A protein surface made mostly of loops poses a mixed chemical problem: its prolines and other nonpolar groups invite close packing, while its exposed backbone needs hydrogen-bond partners wherever water is displaced. The site considered here, on the bacterial enzyme dTDP-4-dehydrorhamnose 3,5-epimerase, is such a surface, and the binder is a 68-residue miniprotein that meets it with two helices. Every structure and every effect on binding described below is computed, not measured.

Target sequence: MKAERLAIPDVILVTPPRFSDNRGFFSETYNFDAMSEAGIKLPFVQDNQSLSRQKGVVRGLHCQLAPYEQGKLVRVTRGAIWDVAVDARTGSPTYGKWVAAELSAENWSQLWVPPGFLHGFVTLEEDTEVQYKCTSLYNKASERAVIWNSPELKIDWPISESEAVLSDKDKVAPHFSEAKGWF

Starting binder sequence: RREPTAVERIIARVRRAILYYAEKLAGAANPGMARVYQFRIRYYERLLARYERADDDDDDDDDRRRRV

Predicted starting complex, target first:
């Protein structure tokens, strides 16, 4: 398994091997020991999947607060996304900074977004399927959001605001200034 | 009477999370859930230690903080 730390090194890009033959391929998309060796050391307790029909669908930025903080291991089984993690940890040298990666069925890469980060993505293709593992169960009361294009973050989304397709809830999420003290 | 700082609020929340999972661990019905709670406790203990080191940096002329 290949592993690369991004510019914010707590965010880890992993690419499991695929073993191909005349029937297709086999891949261990999650192995606890391999992930732990790469620095992904929290157990996962919930798996989620989404299908987004359109390109330009934006989901996020989202997190949950303690004691329900979530690490997320994100992969794409069909299509492609641009996956972003924002450092929301108080006192971090990279507080309010972000990193991103393209995840696709083609590149077979996964992104580890640790607890203390906001997470979101935009779909780069129609009919994109995203699967991700969470280290804590969904908890409504601890759920928090920041608007995807918050001016303080300056995220270089590969789409314009007019191209973005968001839920009503994500359209009206607060700015990143509201995230002070979350982590 | 003073309002806590953001860091003081985070420390308090992290301490409550440690206690929450310590209680869950004590009542764990099976070894799999006990392991999950142990991992969460370790995560929050590391997080607490990071904030407490940052909080201890003011007006310290000796190297005590290298030991904490």
């Amino acid at each position: 398994m290949k592993a690369e730390r991004l510019a914010i090194p707590d965010v880890i890009l992993v690419t499991p091997p695929r073993f191909s033959d005349n029937r297709g391929f086999f891949s261990e998309t999650y192995n606890f020991d391999a992930m732990s060796e790469a620095g992904i050391k929290l157990p996962f307790v919930q798996d989620n999947q989404s299908l987004s029909r359109q390109k330009g669908v934006v989901r996020g930025l989202h997190c949950q607060l303690a004691p329900y903080e979530q690490g997320k291991l994100v992969r794409v089984t069909r299509g492609a996304i641009w996956d972003v993690a924002v450092d929301a940890r108080t006192g971090s040298p990279t507080y309010g900074k972000w990193v991103a990666a393209e995840l696709s069925a083609e590149n077979w890469s996964q992104l580890w977004v640790p607890p203390g980060f906001l997470h979101g993505f935009v779909t780069l293709e129609e009919d994109t399927e995203v699967q991700y593992k969470c280290t804590s169960l969904y908890n409504k009361a601890s759920e928090r959001a920041v608007i995807w294009n918050s001016p303080e973050l300056k995220i270089d989304w590969p789409i314009s605001e007019s191209e973005a397709v968001l839920s009503d809830k994500d359209k009206v999420a607060p700015h990143f200034s509201e995230a002070k003290g979350w982590f | 009477r003073r309002e806590p700082t953001a860091v003081e609020r985070i420390i308090a929340r992290v301490r409550r999370a440690i206690l929450y999972y310590a209680e869950k661990l004590a009542g764990a019905a099976n070894p799999g859930m006990a392991r999950v709670y142990q991992f969460r406790i370790r995560y929050y203990e590391r997080l607490l230690a990071r904030y407490e080191r940052a909080d201890d940096d003011d007006d310290d002329d000796d190297d005590r903080r290298r030991r904490v």

The first design changes the binder's Y to L at position 20 and Y to E at position 43, and predicted binding is greatly reduced. In the starting complex, Y20 rests on target P67 and hydrogen-bonds to Y68, while Y43 lies against target L42, E69 and P115 and hydrogen-bonds to E69. Leucine has no hydroxyl, and glutamate would bring a negative charge toward E69. Either could be responsible, but no reliable complex emerges to show which.

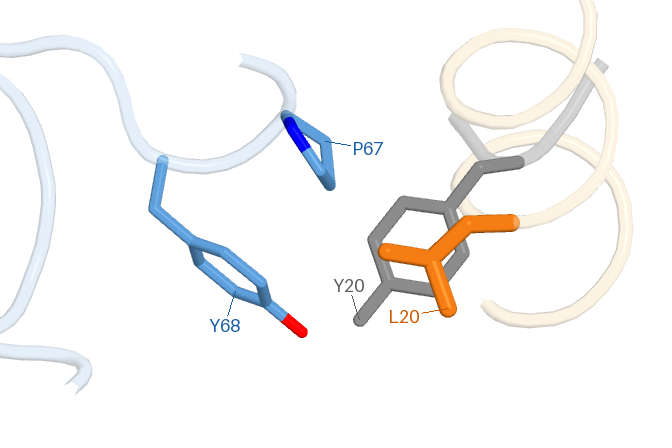
Y to L at binder position 20 beside target P67 and Y68, with the old side chain gray, the new one orange and target residues blue. Only one of the repeated predictions is pictured each time, with dashes for its possible hydrogen bonds; only those that persist from model to model count as bonds in the text.

The next design combines I to L at position 10, Y to M at 21, Y to R at 44 and R to Q at 50. Predicted affinity decreases sharply, and the binder's placement becomes uncertain. Binder Y21 and Y44 both cover target P67 and hydrogen-bond to its backbone, and I10 touches target T90, G181 and F183. Disturbing these contacts may outweigh any relief from removing the charge of binder R50 near target R89.

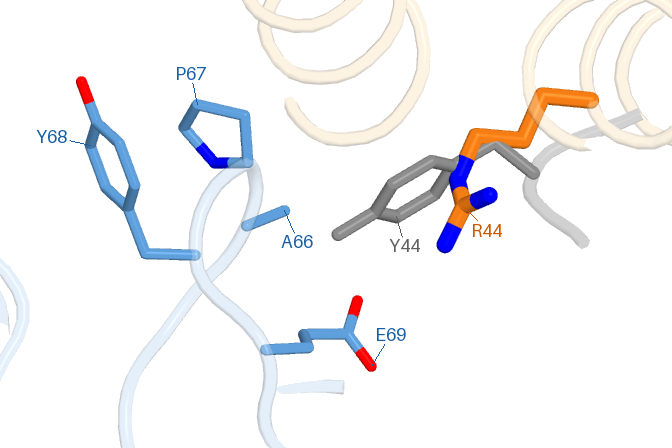
Y to R at position 44, overlaid on the earlier pose, with target A66, P67, Y68 and E69.

With Y to F at position 21 and L to Q at 47, predicted binding is reduced. F21 still lies on target P67 but, lacking a hydroxyl, loses the backbone hydrogen bond. Q47 gives up leucine's marginal contact with target E69, and binder R13 picks up target L65. The missing hydrogen bond is the likeliest cost, though it is not tested alone.

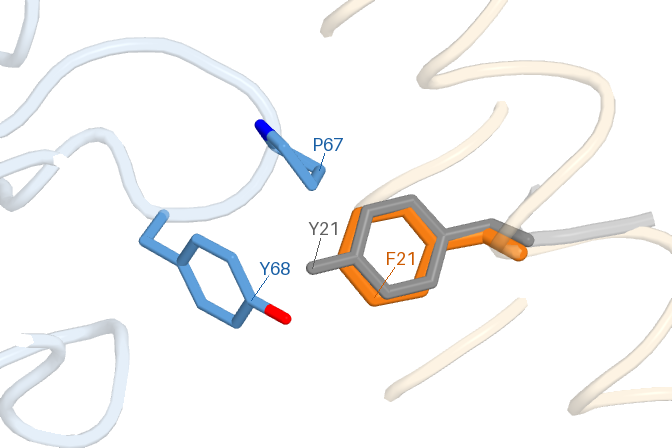
Y to F at position 21, with target P67 and Y68.

Changing A to M at position 17 and R to E at 40 brings a large decrease in predicted affinity, with no dependable docking. Binder A17 sits against target P67, where methionine may not fit. R40 hydrogen-bonds to the backbone of target T135, and glutamate cannot take over arginine's role as a donor.

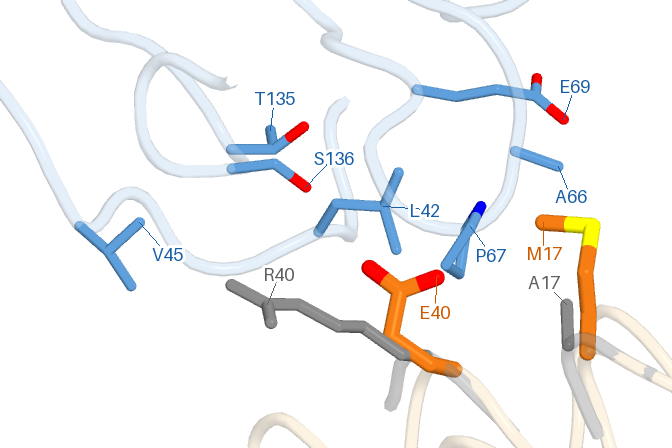
A to M at position 17 and R to E at 40, overlaid on the earlier pose, with target residues including P67 and T135.

Another design carries Y to E at position 20, V to Q at 36, R to I at 40 and Y to E at 44. Predicted binding is much reduced, and no clear bound arrangement remains. Carboxylates replace the rings that covered target P67, probably a poor exchange so near target E69. The design also puts a polar group where V36 met target V45 and removes the donor to T135.

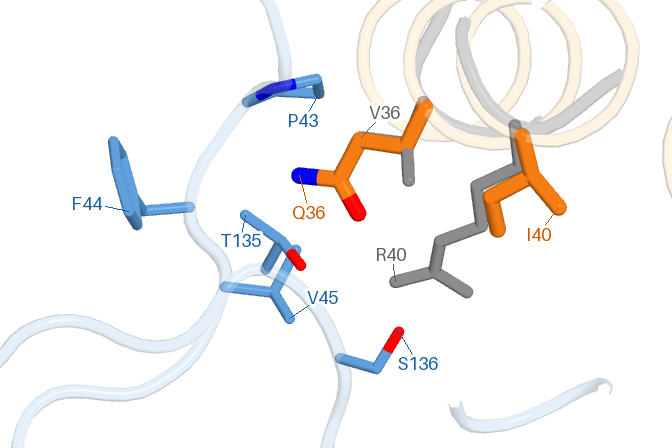
V to Q at position 36 and R to I at 40, overlaid on the earlier pose, with target residues including V45 and T135.

When I becomes M at position 10 and R becomes A at 40, predicted affinity decreases steeply and the complex is poorly defined. Methionine preserves the nonpolar character facing target T90, G181 and F183, whereas alanine cannot reach the T135 backbone. This casts suspicion on position 40 without isolating it.

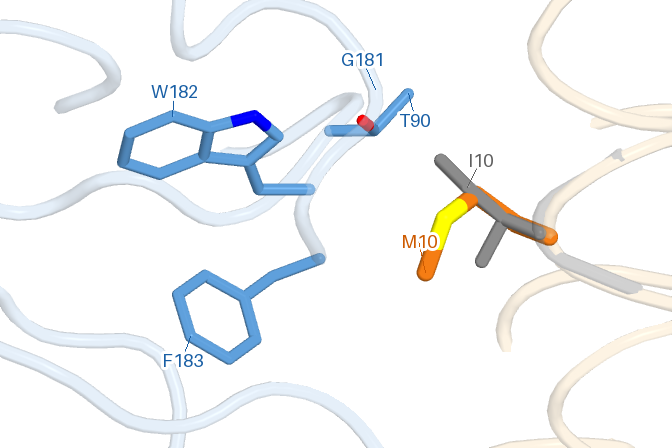
I to M at position 10, with target T90, G181, W182 and F183.

The following design makes A to F at position 17, Y to F at 20, R to F at 40 and Y to W at 44. Predicted binding is greatly reduced, with no trustworthy pose. Aromatic rings generally pack well on proline, but these may crowd target P67, and the phenylalanines cannot supply the former hydrogen bonds to target Y68 and T135.

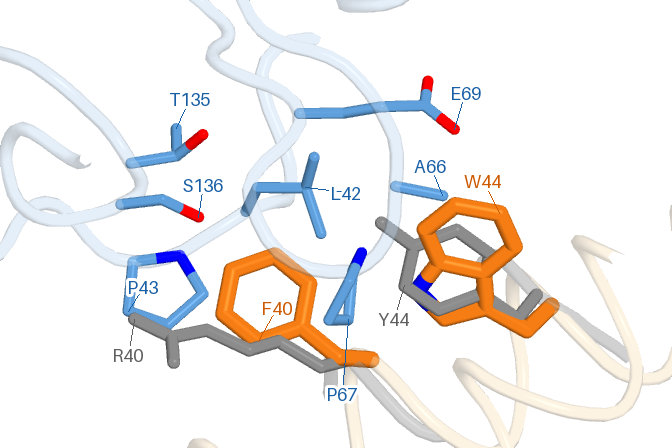
Y to W at position 44 and R to F at 40, overlaid on the earlier pose, with target residues including P67, E69 and T135.

For I to T at position 10, F to L at 39, R to M at 40 and Y to G at 44, the decrease in predicted affinity is large, and the binder finds no settled position. Glycine removes the ring that spanned target A66, P67 and E69 and tends to destabilize a helix. Methionine lacks arginine's donors, and the contacts of binder I10 with target T90 and of F39 with target P43 are altered too.

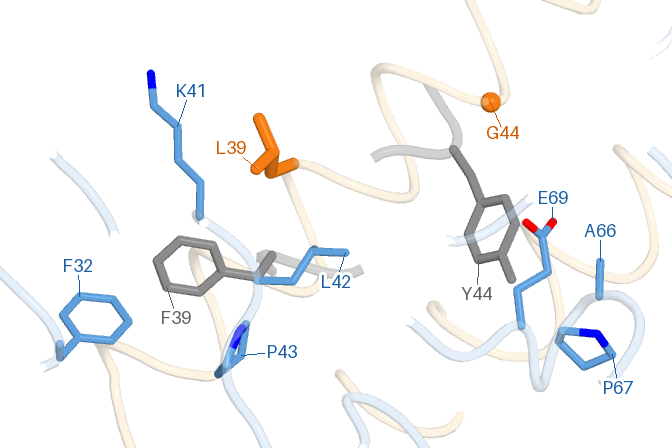
F to L at position 39 and Y to G at 44, overlaid on the earlier pose, with target residues including P43, P67 and E69.

With Y to W at position 21 and F to A at 39, predicted binding is improved. W21 keeps the hydrogen bond to the target's P67 backbone, presumably through its indole NH, and its broader ring now reaches Y68 as well. A39 still touches target P43, so that contact needs no large ring, and binder Y44 gains a hydrogen bond to the backbone of target E69. Both changes are carried forward in the best design so far.

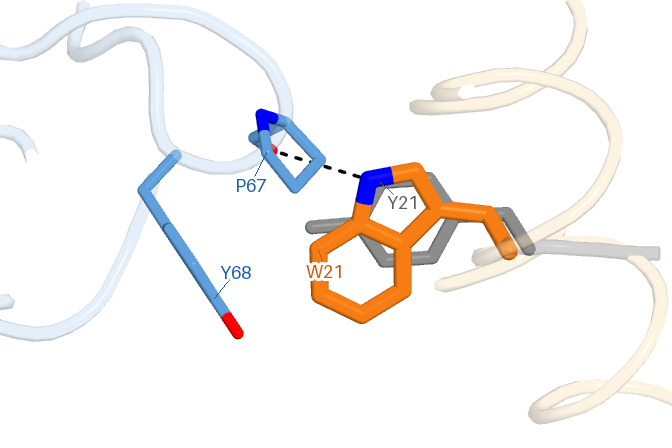
Y to W at position 21, with target P67 and Y68.

On that background, A to W at position 39 and Y to T at 44 greatly reduce predicted binding and leave the pose in doubt. Threonine is probably too short to reproduce tyrosine's packing and its bonds to the backbone of target P67 and E69. Tryptophan may also be too bulky beside target P43.

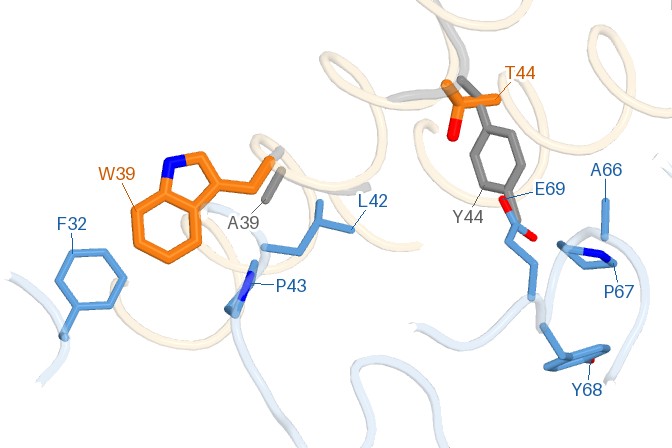
Y to T at position 44 and A to W at 39, with target residues including P43, P67 and E69.

The next design changes Y to L at position 51 and A to L at 54, and predicted affinity increases. L51 only grazes target T90 and forfeits tyrosine's hydrogen bond to the F183 backbone. However, L54 reaches target T90 and G91, where alanine had no lasting contact, and binder R50 now hydrogen-bonds to the T90 backbone. Better coverage of this loop plausibly repays the loss, and both leucines join the best design so far.

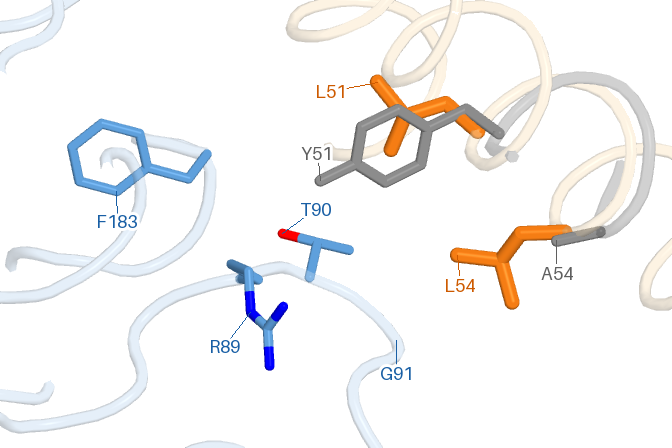
Y to L at position 51 and A to L at 54, with target R89, T90, G91 and F183.

After A to P at position 6, R to I at 9, I to A at 10 and L to R at 47, predicted binding is improved. P6 and I9 make new contacts with target K180 and G181, respectively, while A10 largely withdraws from the surface that isoleucine covered. R47 hydrogen-bonds to the backbone of target T90 and F183, perhaps using the vacated space. Binder V7 now meets T90, though R50 loses its bond there, and binder R13 leaves target A66 and trades its hydrogen bond to W182 for packing. The gain belongs to the group, and all four changes are kept.

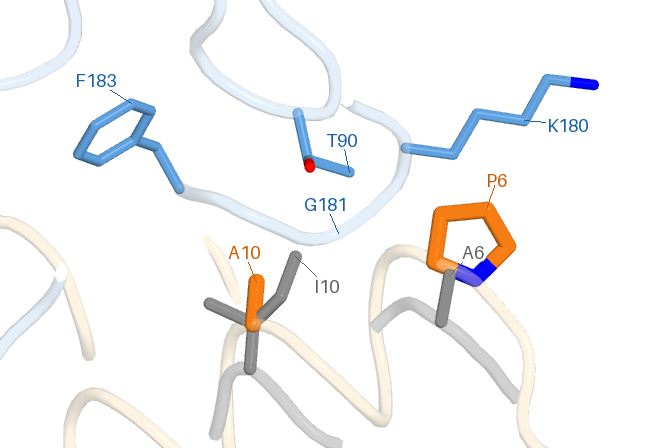
I to A at position 10 and A to P at 6, with target T90, K180, G181 and F183.

Changing I to V at position 9 and R to L at 47 reduces predicted binding relative to the best design so far. V9 still touches target G181, but L47 cannot bond to T90 or F183 and merely brushes E69. Binder R50 regains its bond to T90, and R13 shifts from target W182 to L65. The smaller valine, the leucine or both may contribute.

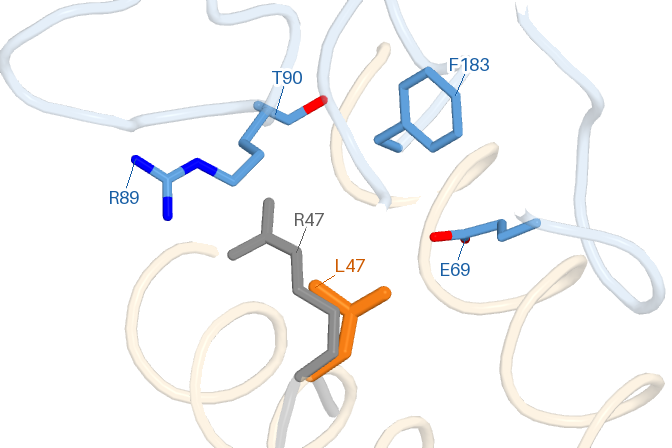
R to L at position 47, with target E69, R89, T90 and F183.

A further design has R to Y at position 13, A to H at 17, Y to N at 43 and L to I at 54. Predicted affinity decreases markedly, and no convincing complex forms. The changes remove the arginine that bonds to the backbone of target G181, add bulk against P67 and take away the ring lying on E69 and P115. Any of these seems costlier than exchanging leucine for its isomer beside G91.

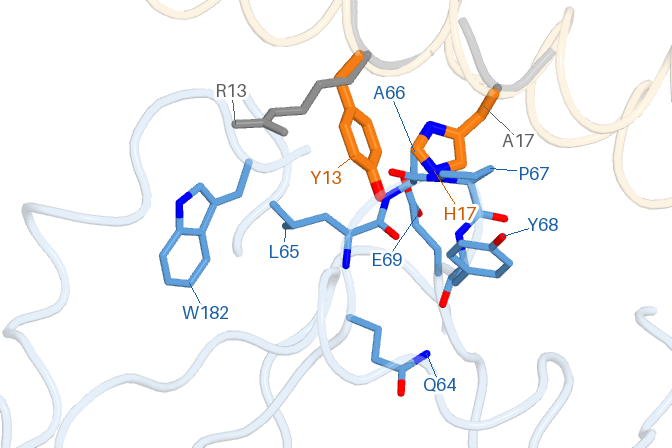
R to Y at position 13 and A to H at 17, overlaid on the earlier pose, with target residues including P67 and W182.

With R to Q at position 47 and L to V at 54, predicted binding is essentially unchanged, and neither change is kept. Q47 makes no persistent contact, V54 still meets target G91, and binder R13 comes near the like charge of target R144. Binder A10 settles against target G181 and F183, which may offset the lost hydrogen bonds. R47 therefore appears dispensable, and those bonds alone are unlikely to explain the decrease seen with leucine.

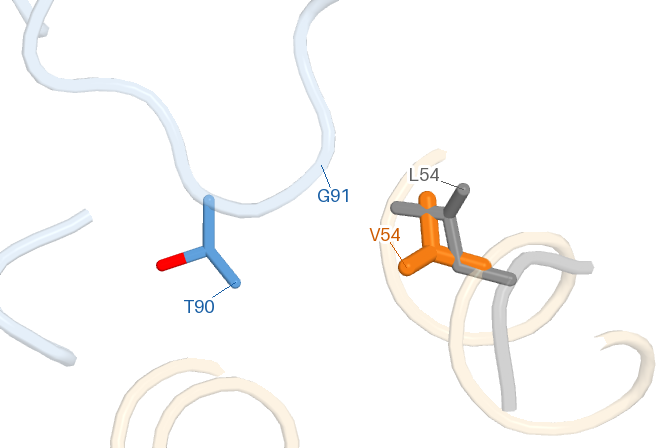
L to V at position 54, with target T90 and G91.

The best design overall carries P6, I9, A10, W21, A39, R47, L51 and L54. Its predicted binding is greatly improved over the start, and its interface is modelled with confidence.

Final binder sequence: RREPTPVEIAIARVRRAILYWAEKLAGAANPGMARVYQARIRYYERRLARLERLDDDDDDDDDRRRRV

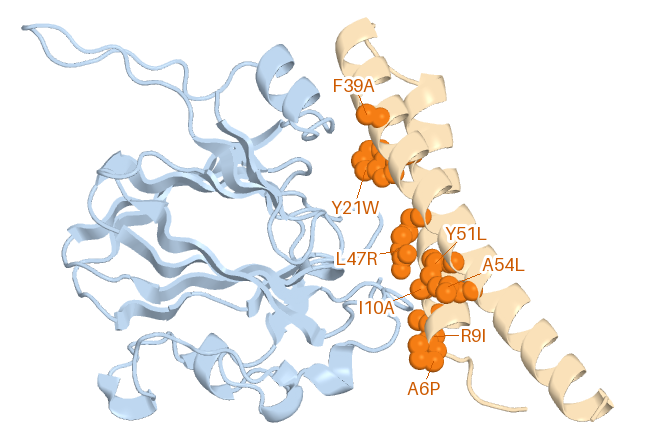
The final complex, with the target pale blue, the binder pale orange and side chains that differ from the start as orange spheres.

The predictions favor a binder that surrounds target P67, Y68 and E69 with aromatic side chains able to hydrogen-bond: Y20, W21, Y43 and Y44. They also favor a small residue at binder position 17, against P67, and arginines at 13 and 40 that reach the backbone of target G181 and T135. At the margins, modest nonpolar groups suit the site: binder V36 and A39 by target P43, P6 and I9 by K180 and G181, and leucine or valine at 54 by G91. Position 47 accepts arginine or glutamine in the right company. The changes to avoid are bulk at 17, acids near target E69, and loss of the arginine at 40 or the tyrosines at 20, 43 and 44. Because every design carries several changes, these preferences remain inferences, best supported at positions 40 and 44, where each of many replacements accompanies a large decrease in predicted affinity.